Biochemist: A tyrosine sits in a loop near the C-terminus of our target, the potassium binding protein Kbp. How does a 71-residue minibinder fit the surface around it?

Target: MGLFDFVSEAGEKLTEKVLGSTDNPDINKPVEISPERMNELRQQNISRMVAELDIDGEQVEVSVSGDKATLRGSAPSQEALEKIVLCAGNQHGIAQVDCQLSVDAPAAATASGAEPAASPAGESAFYTVQSGDTLGAIAKAHYGDAGKYMVIFKANEPILKDPDKIYPGQSLRIPAL

Starting binder: SEERRIIYAAQTAMYFNRGIIYDLLEGKMSEKQKKEFESLYDKIFEEGIKLKTARIILRKMLKIIREALAQ

Structural biologist: Every structure and binding effect here is computed, with nothing measured. The starting design, our first running best, has no reliable placement on Kbp.

Biochemist: Should I expect F45->H in the binder to boost binding?

Structural biologist: No, expect little change. Histidine puts a smaller, more polar ring in helix 2, but neither design docks convincingly, so there are no contacts to compare. F45 stays.

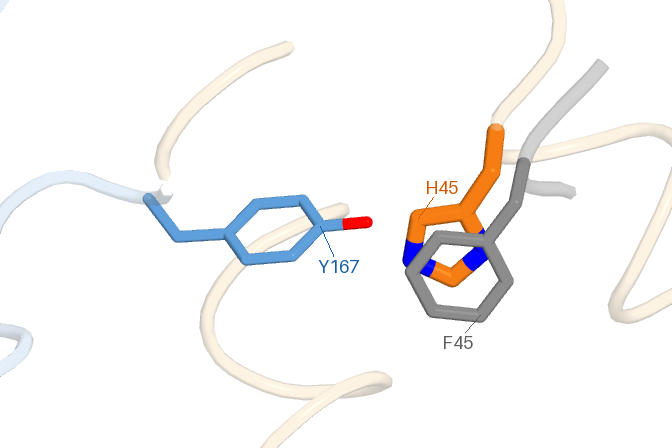
F45->H near target Y167, with the old side chain gray, the new one orange and the target blue. Each close-up shows one of several predicted models, with close polar atoms joined by dashes; the text goes by what most predictions agree on, which may be fewer bonds.

Biochemist: How do you rate Y8->K with Y15->W?

Structural biologist: Beneficial, most likely. The binder now takes a defined position, with both helix 1 residues at the interface. K8 hydrogen-bonds to the backbone of target I166 and lies against Y167, that loop tyrosine. W15 spreads its broad indole ring across target N90, I159, Y167 and Q170. Either substitution could be responsible, and both carry forward.

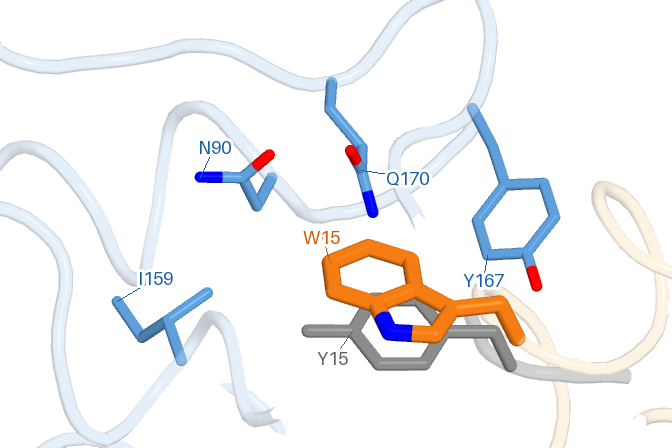
Y15->W among target N90, I159, Y167 and Q170.

Biochemist: Can the variant with L51->F and L69->F out-bind the running best?

Structural biologist: No, it is predicted to fall short. In helix 3, L51 only grazes target K17 and V18, and L69 grazes target V31. With both phenylalanines, the placement becomes uncertain. Such faint contacts don't explain the decline.

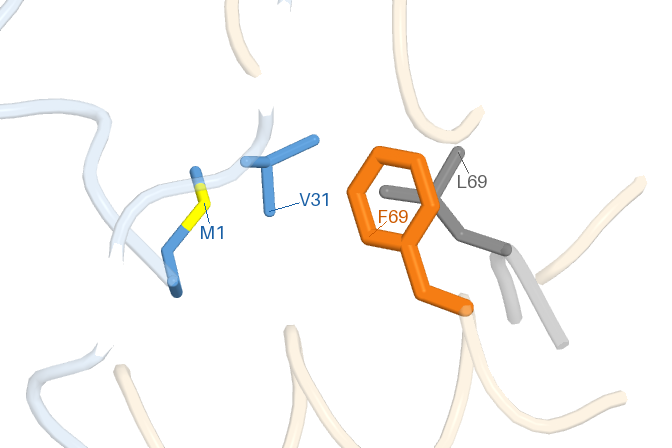
L69->F near target M1 and V31.

Biochemist: Would L62->F with R66->W compromise the binder's hold?

Structural biologist: Yes, that is the prediction. Binder L62 rests on target F4, while R66 hydrogen-bonds to the backbone of target D26 and K29. The variant has no dependable docking. Two bulky rings may crowd these loops, though I can't separate their effects.

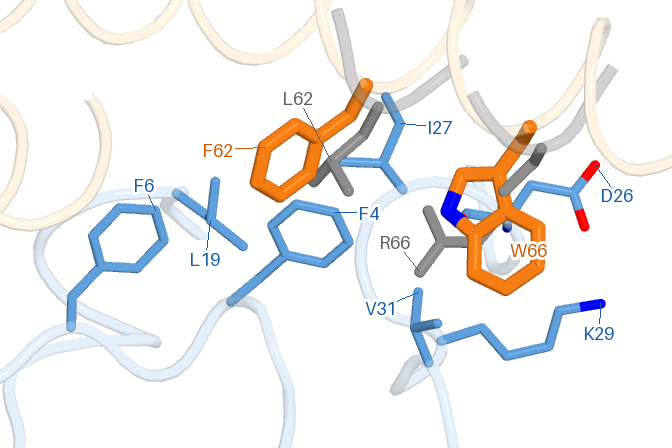
L62->F and R66->W with target F4, D26, I27 and K29.

Biochemist: Should I expect a boost from R55->S with L69->M?

Structural biologist: No, expect a decline. Binder R55 hydrogen-bonds to the backbone of target K17 and V18 and touches L19 and G20, whereas binder L69 hardly reaches the target. The variant's position is again unresolved. Serine is probably too short for those bonds, but methionine may contribute.

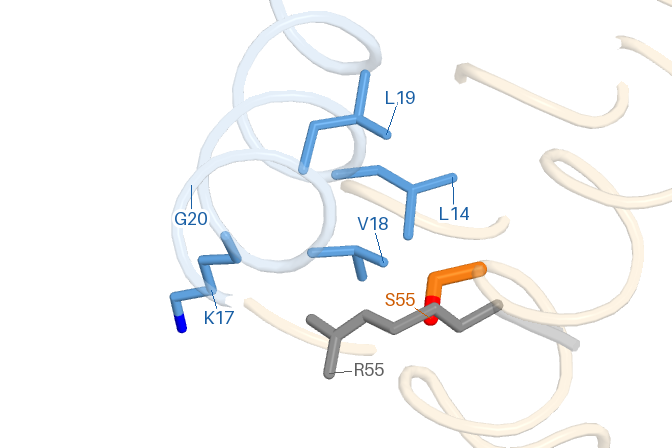
R55->S beside target K17, V18, L19 and G20.

Biochemist: Rate D23->L for me.

Structural biologist: Strongly beneficial, by prediction. In helix 1, D23 hydrogen-bonds to the backbone of target N45; leucine instead nestles against Q44 and N45 in that target helix. Binder I20 also shifts from target M38 to R42. Even polar residues offer carbon surfaces, and leucine may cover them without the cost of burying a charge. L23 joins the running best.

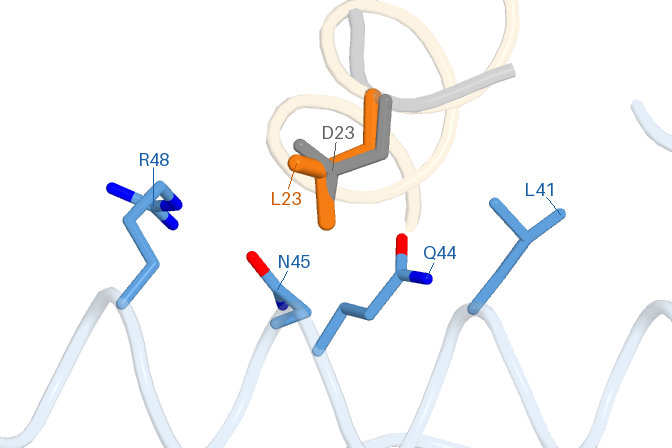
D23->L beside target L41, Q44, N45 and R48.

Biochemist: Can the F16->A variant out-bind that design?

Structural biologist: No, its modelled binding falls far short. Binder F16, in helix 1, contacts target N90, H92, G169 and Q170, and alanine keeps only H92. Binder K8 also loses target I166 and Y167, and binder M14 loses target F6. The ring seems to seat the surrounding helix.

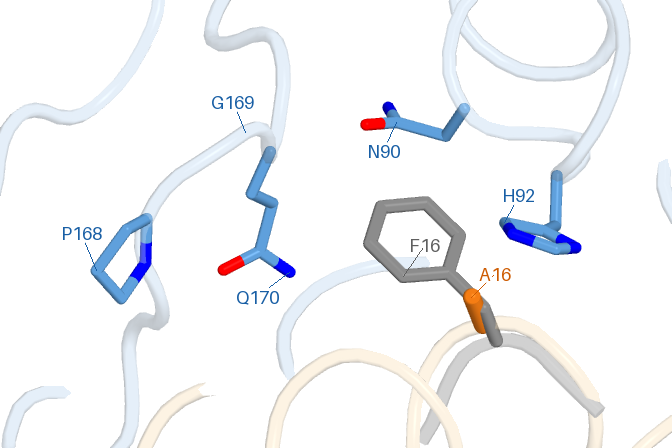
F16->A among target N90, H92, G169 and Q170.

Biochemist: Would T12->P loosen the hold?

Structural biologist: Yes, I'd expect it to, severely. Both residues touch target Y167, but binder K8 loses target I166 and Y167, and binder W15 loses target N90. New contacts from binder I20 and L24 to target Q91 and I33 don't compensate. Proline lacks the amide hydrogen a helix needs and may distort helix 1.

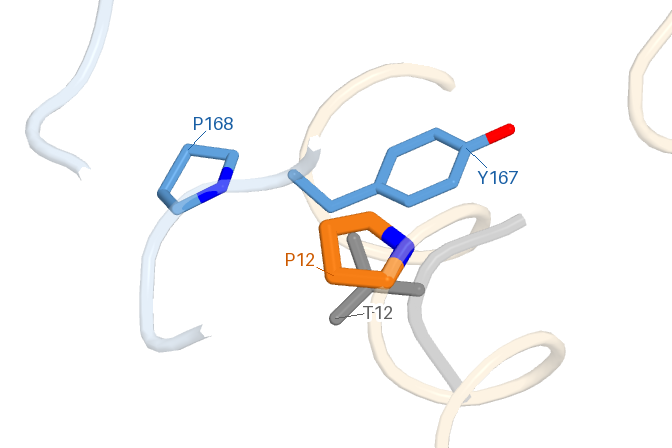
T12->P next to target Y167 and P168.

Biochemist: Should I expect T12->Y to improve binding?

Structural biologist: No, expect a steep decline. Tyrosine keeps target Y167 and adds P168, yet binder K8 loses its backbone bond, and binder L58 and M61 leave target F4. Taken with proline, this suggests a snug spot for a small residue that leaves the helix undisturbed.

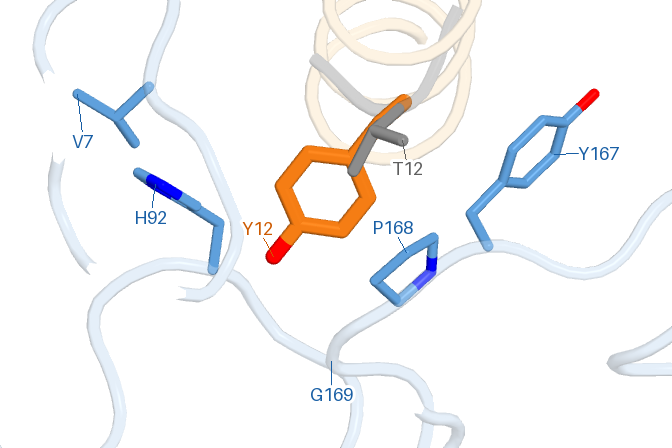
T12->Y with target H92, Y167, P168 and G169.

Biochemist: How does M61->L rate?

Structural biologist: Beneficial, most likely. Both side chains reach from helix 3 to target F4. Binder Y22 gains target R48 and binder L24 gains target I33, while binder L58 loses F4. Leucine is less flexible and may settle the binder differently, though the local contact alone doesn't explain the gain. L61 carries forward.

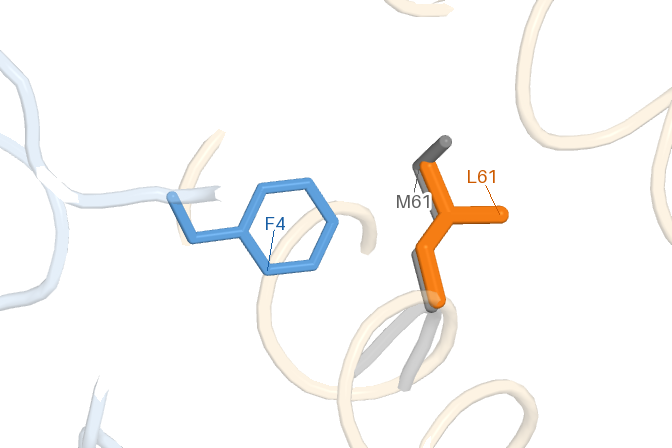
M61->L against target F4.

Biochemist: Can R66->A beat the running best?

Structural biologist: No, the prediction is a tie. Arginine's hydrogen bonds to the backbone of target D26, I27 and K29 give way to an alanine contact with target P30. Binder N17 gains a bond to the backbone of target L3, and binder L58 regains target F4, perhaps offsetting the loss. R66 stays.

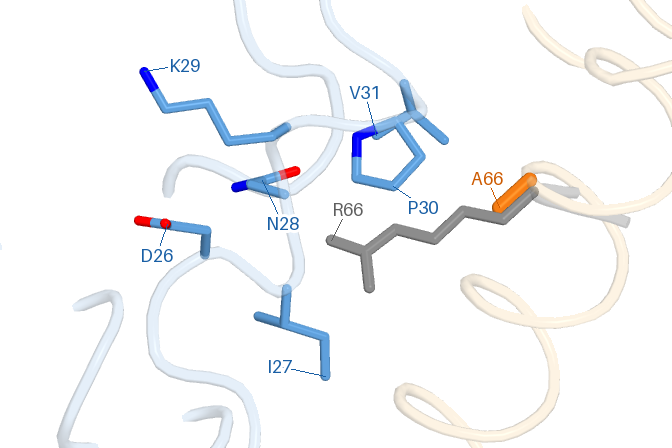
R66->A along target residues D26 to V31.

Biochemist: Would L62->V compromise the hold?

Structural biologist: Unlikely; the modelled hold stays about the same. Valine keeps target F4 but loses N28. Binder N17 gains its bond to target L3, while binder L58, R59 and L61 lose contacts with target L19, G20 and F4, respectively. A shorter aliphatic side chain seems tolerated, but isn't adopted.

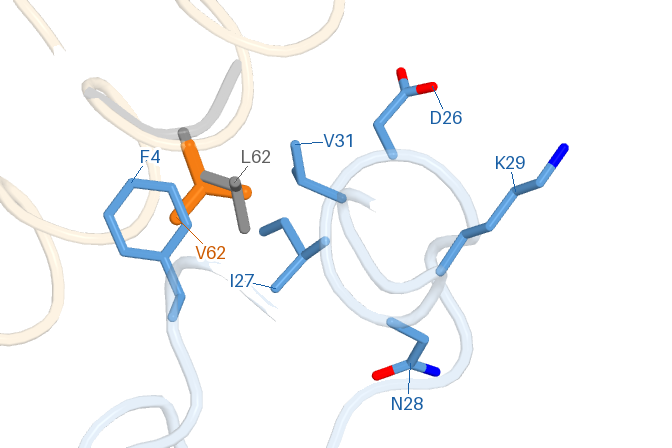
L62->V near target F4, I27 and N28.

Biochemist: Should I expect W15->L with F45->Y to boost binding?

Structural biologist: No, expect a large drop. Leucine retains target Y167 and Q170 but misses N90 and I159. Binder Y45 still touches Y167, but F45's backbone hydrogen bond with target K165 is gone. Binder K8 and T12 also lose contacts with that loop. Losing the indole's reach is a plausible cause, but neither substitution is isolated.

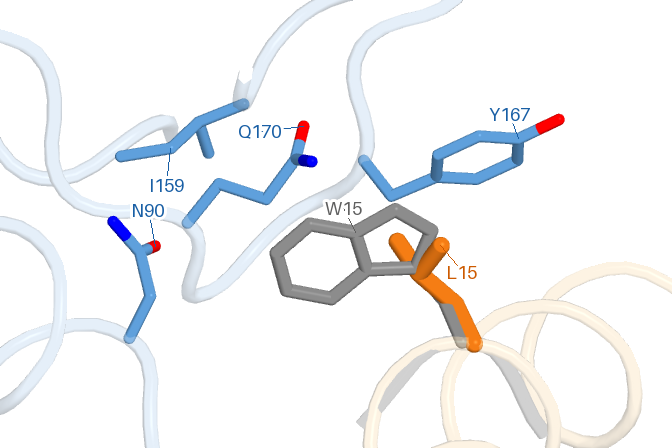
W15->L among target N90, I159, Y167 and Q170.

Biochemist: Rate I6->P together with I65->L.

Structural biologist: Neutral, most likely. Proline keeps target K17 and loses V18, while leucine keeps target F4 and adds V31. Binder E2's salt bridge to K17 is among the other losses. Proline may be easier to accommodate near the start of helix 1, or the two effects may cancel. Neither is kept.

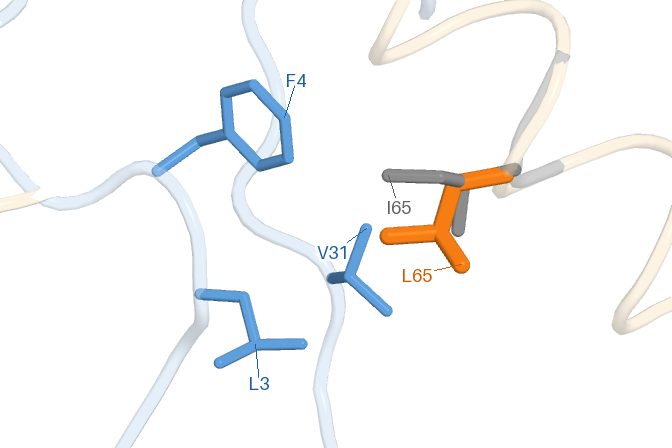
I65->L near target L3, F4 and V31.

Biochemist: Can F16->D out-bind the running best?

Structural biologist: No, it is predicted to bind far more weakly. Like alanine, aspartate keeps only target H92, and binder K8 and T12 come away from the target's Y167 loop. Burying a charge may hurt, but the shared explanation is probably the missing ring.

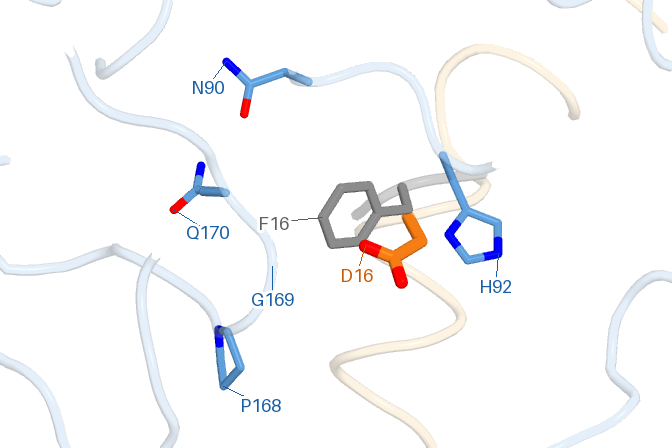
F16->D among target N90, H92, G169 and Q170.

Biochemist: Would E2->Q weaken the hold?

Structural biologist: Unlikely; expect much the same hold. Binder E2's salt bridge with target K17 becomes a glancing contact, but binder R5 also no longer sits close to that lysine's like charge. The effects may balance, and E2 stays.

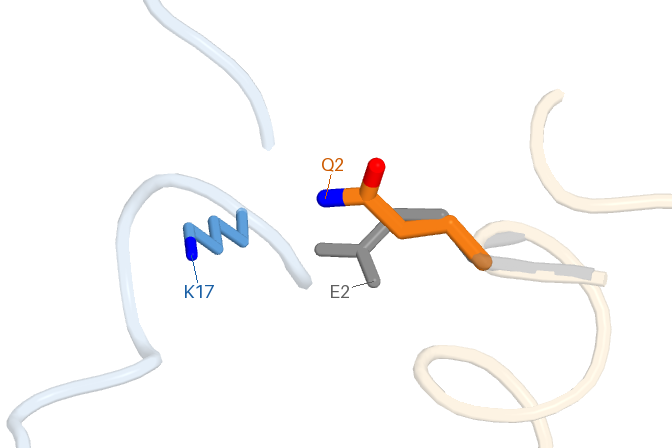
E2->Q beside target K17.

Biochemist: Which design is best overall?

Structural biologist: The one carrying Y8->K, Y15->W, D23->L and M61->L. It has a confidently modelled interface and is predicted to bind far better than the start.

Final binder: SEERRIIKAAQTAMWFNRGIIYLLLEGKMSEKQKKEFESLYDKIFEEGIKLKTARIILRKLLKIIREALAQ

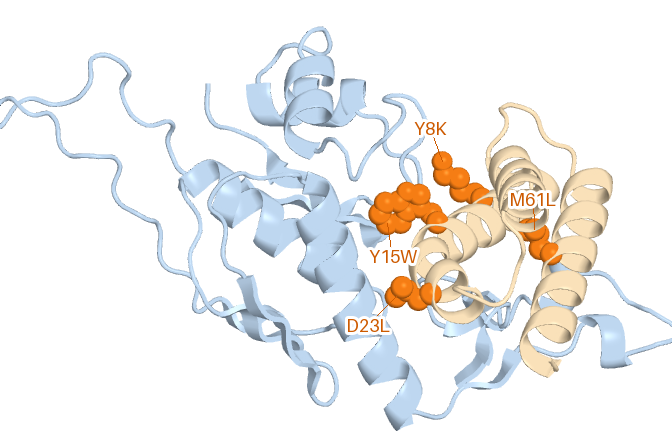
The final complex, with the target pale blue, the binder pale orange and side chains that differ from the start as orange spheres.

Biochemist: So what does Kbp want from a binder?

Structural biologist: The predictions favor large aromatics in helix 1, W15 and F16, against target N90 and the stretch from Y167 to Q170. Beside them they favor a compact T12 and a K8 that reaches the backbone of target I166, a bond missing in every variant with a large decline. Binder position 23 prefers leucine to aspartate against target Q44 and N45.

In helix 3, they favor aliphatic side chains at 61, 62 and 65 around target F4, with leucine over methionine at 61. Binder R55 and R59 reach the target backbone, while R66's hydrogen bonds and E2's salt bridge appear dispensable.

They argue against removing the ring at binder position 16 or putting proline or tyrosine at 12. With less certainty about the individual substitutions, they also disfavor shrinking W15 or R55 and adding pairs of aromatics to helix 3.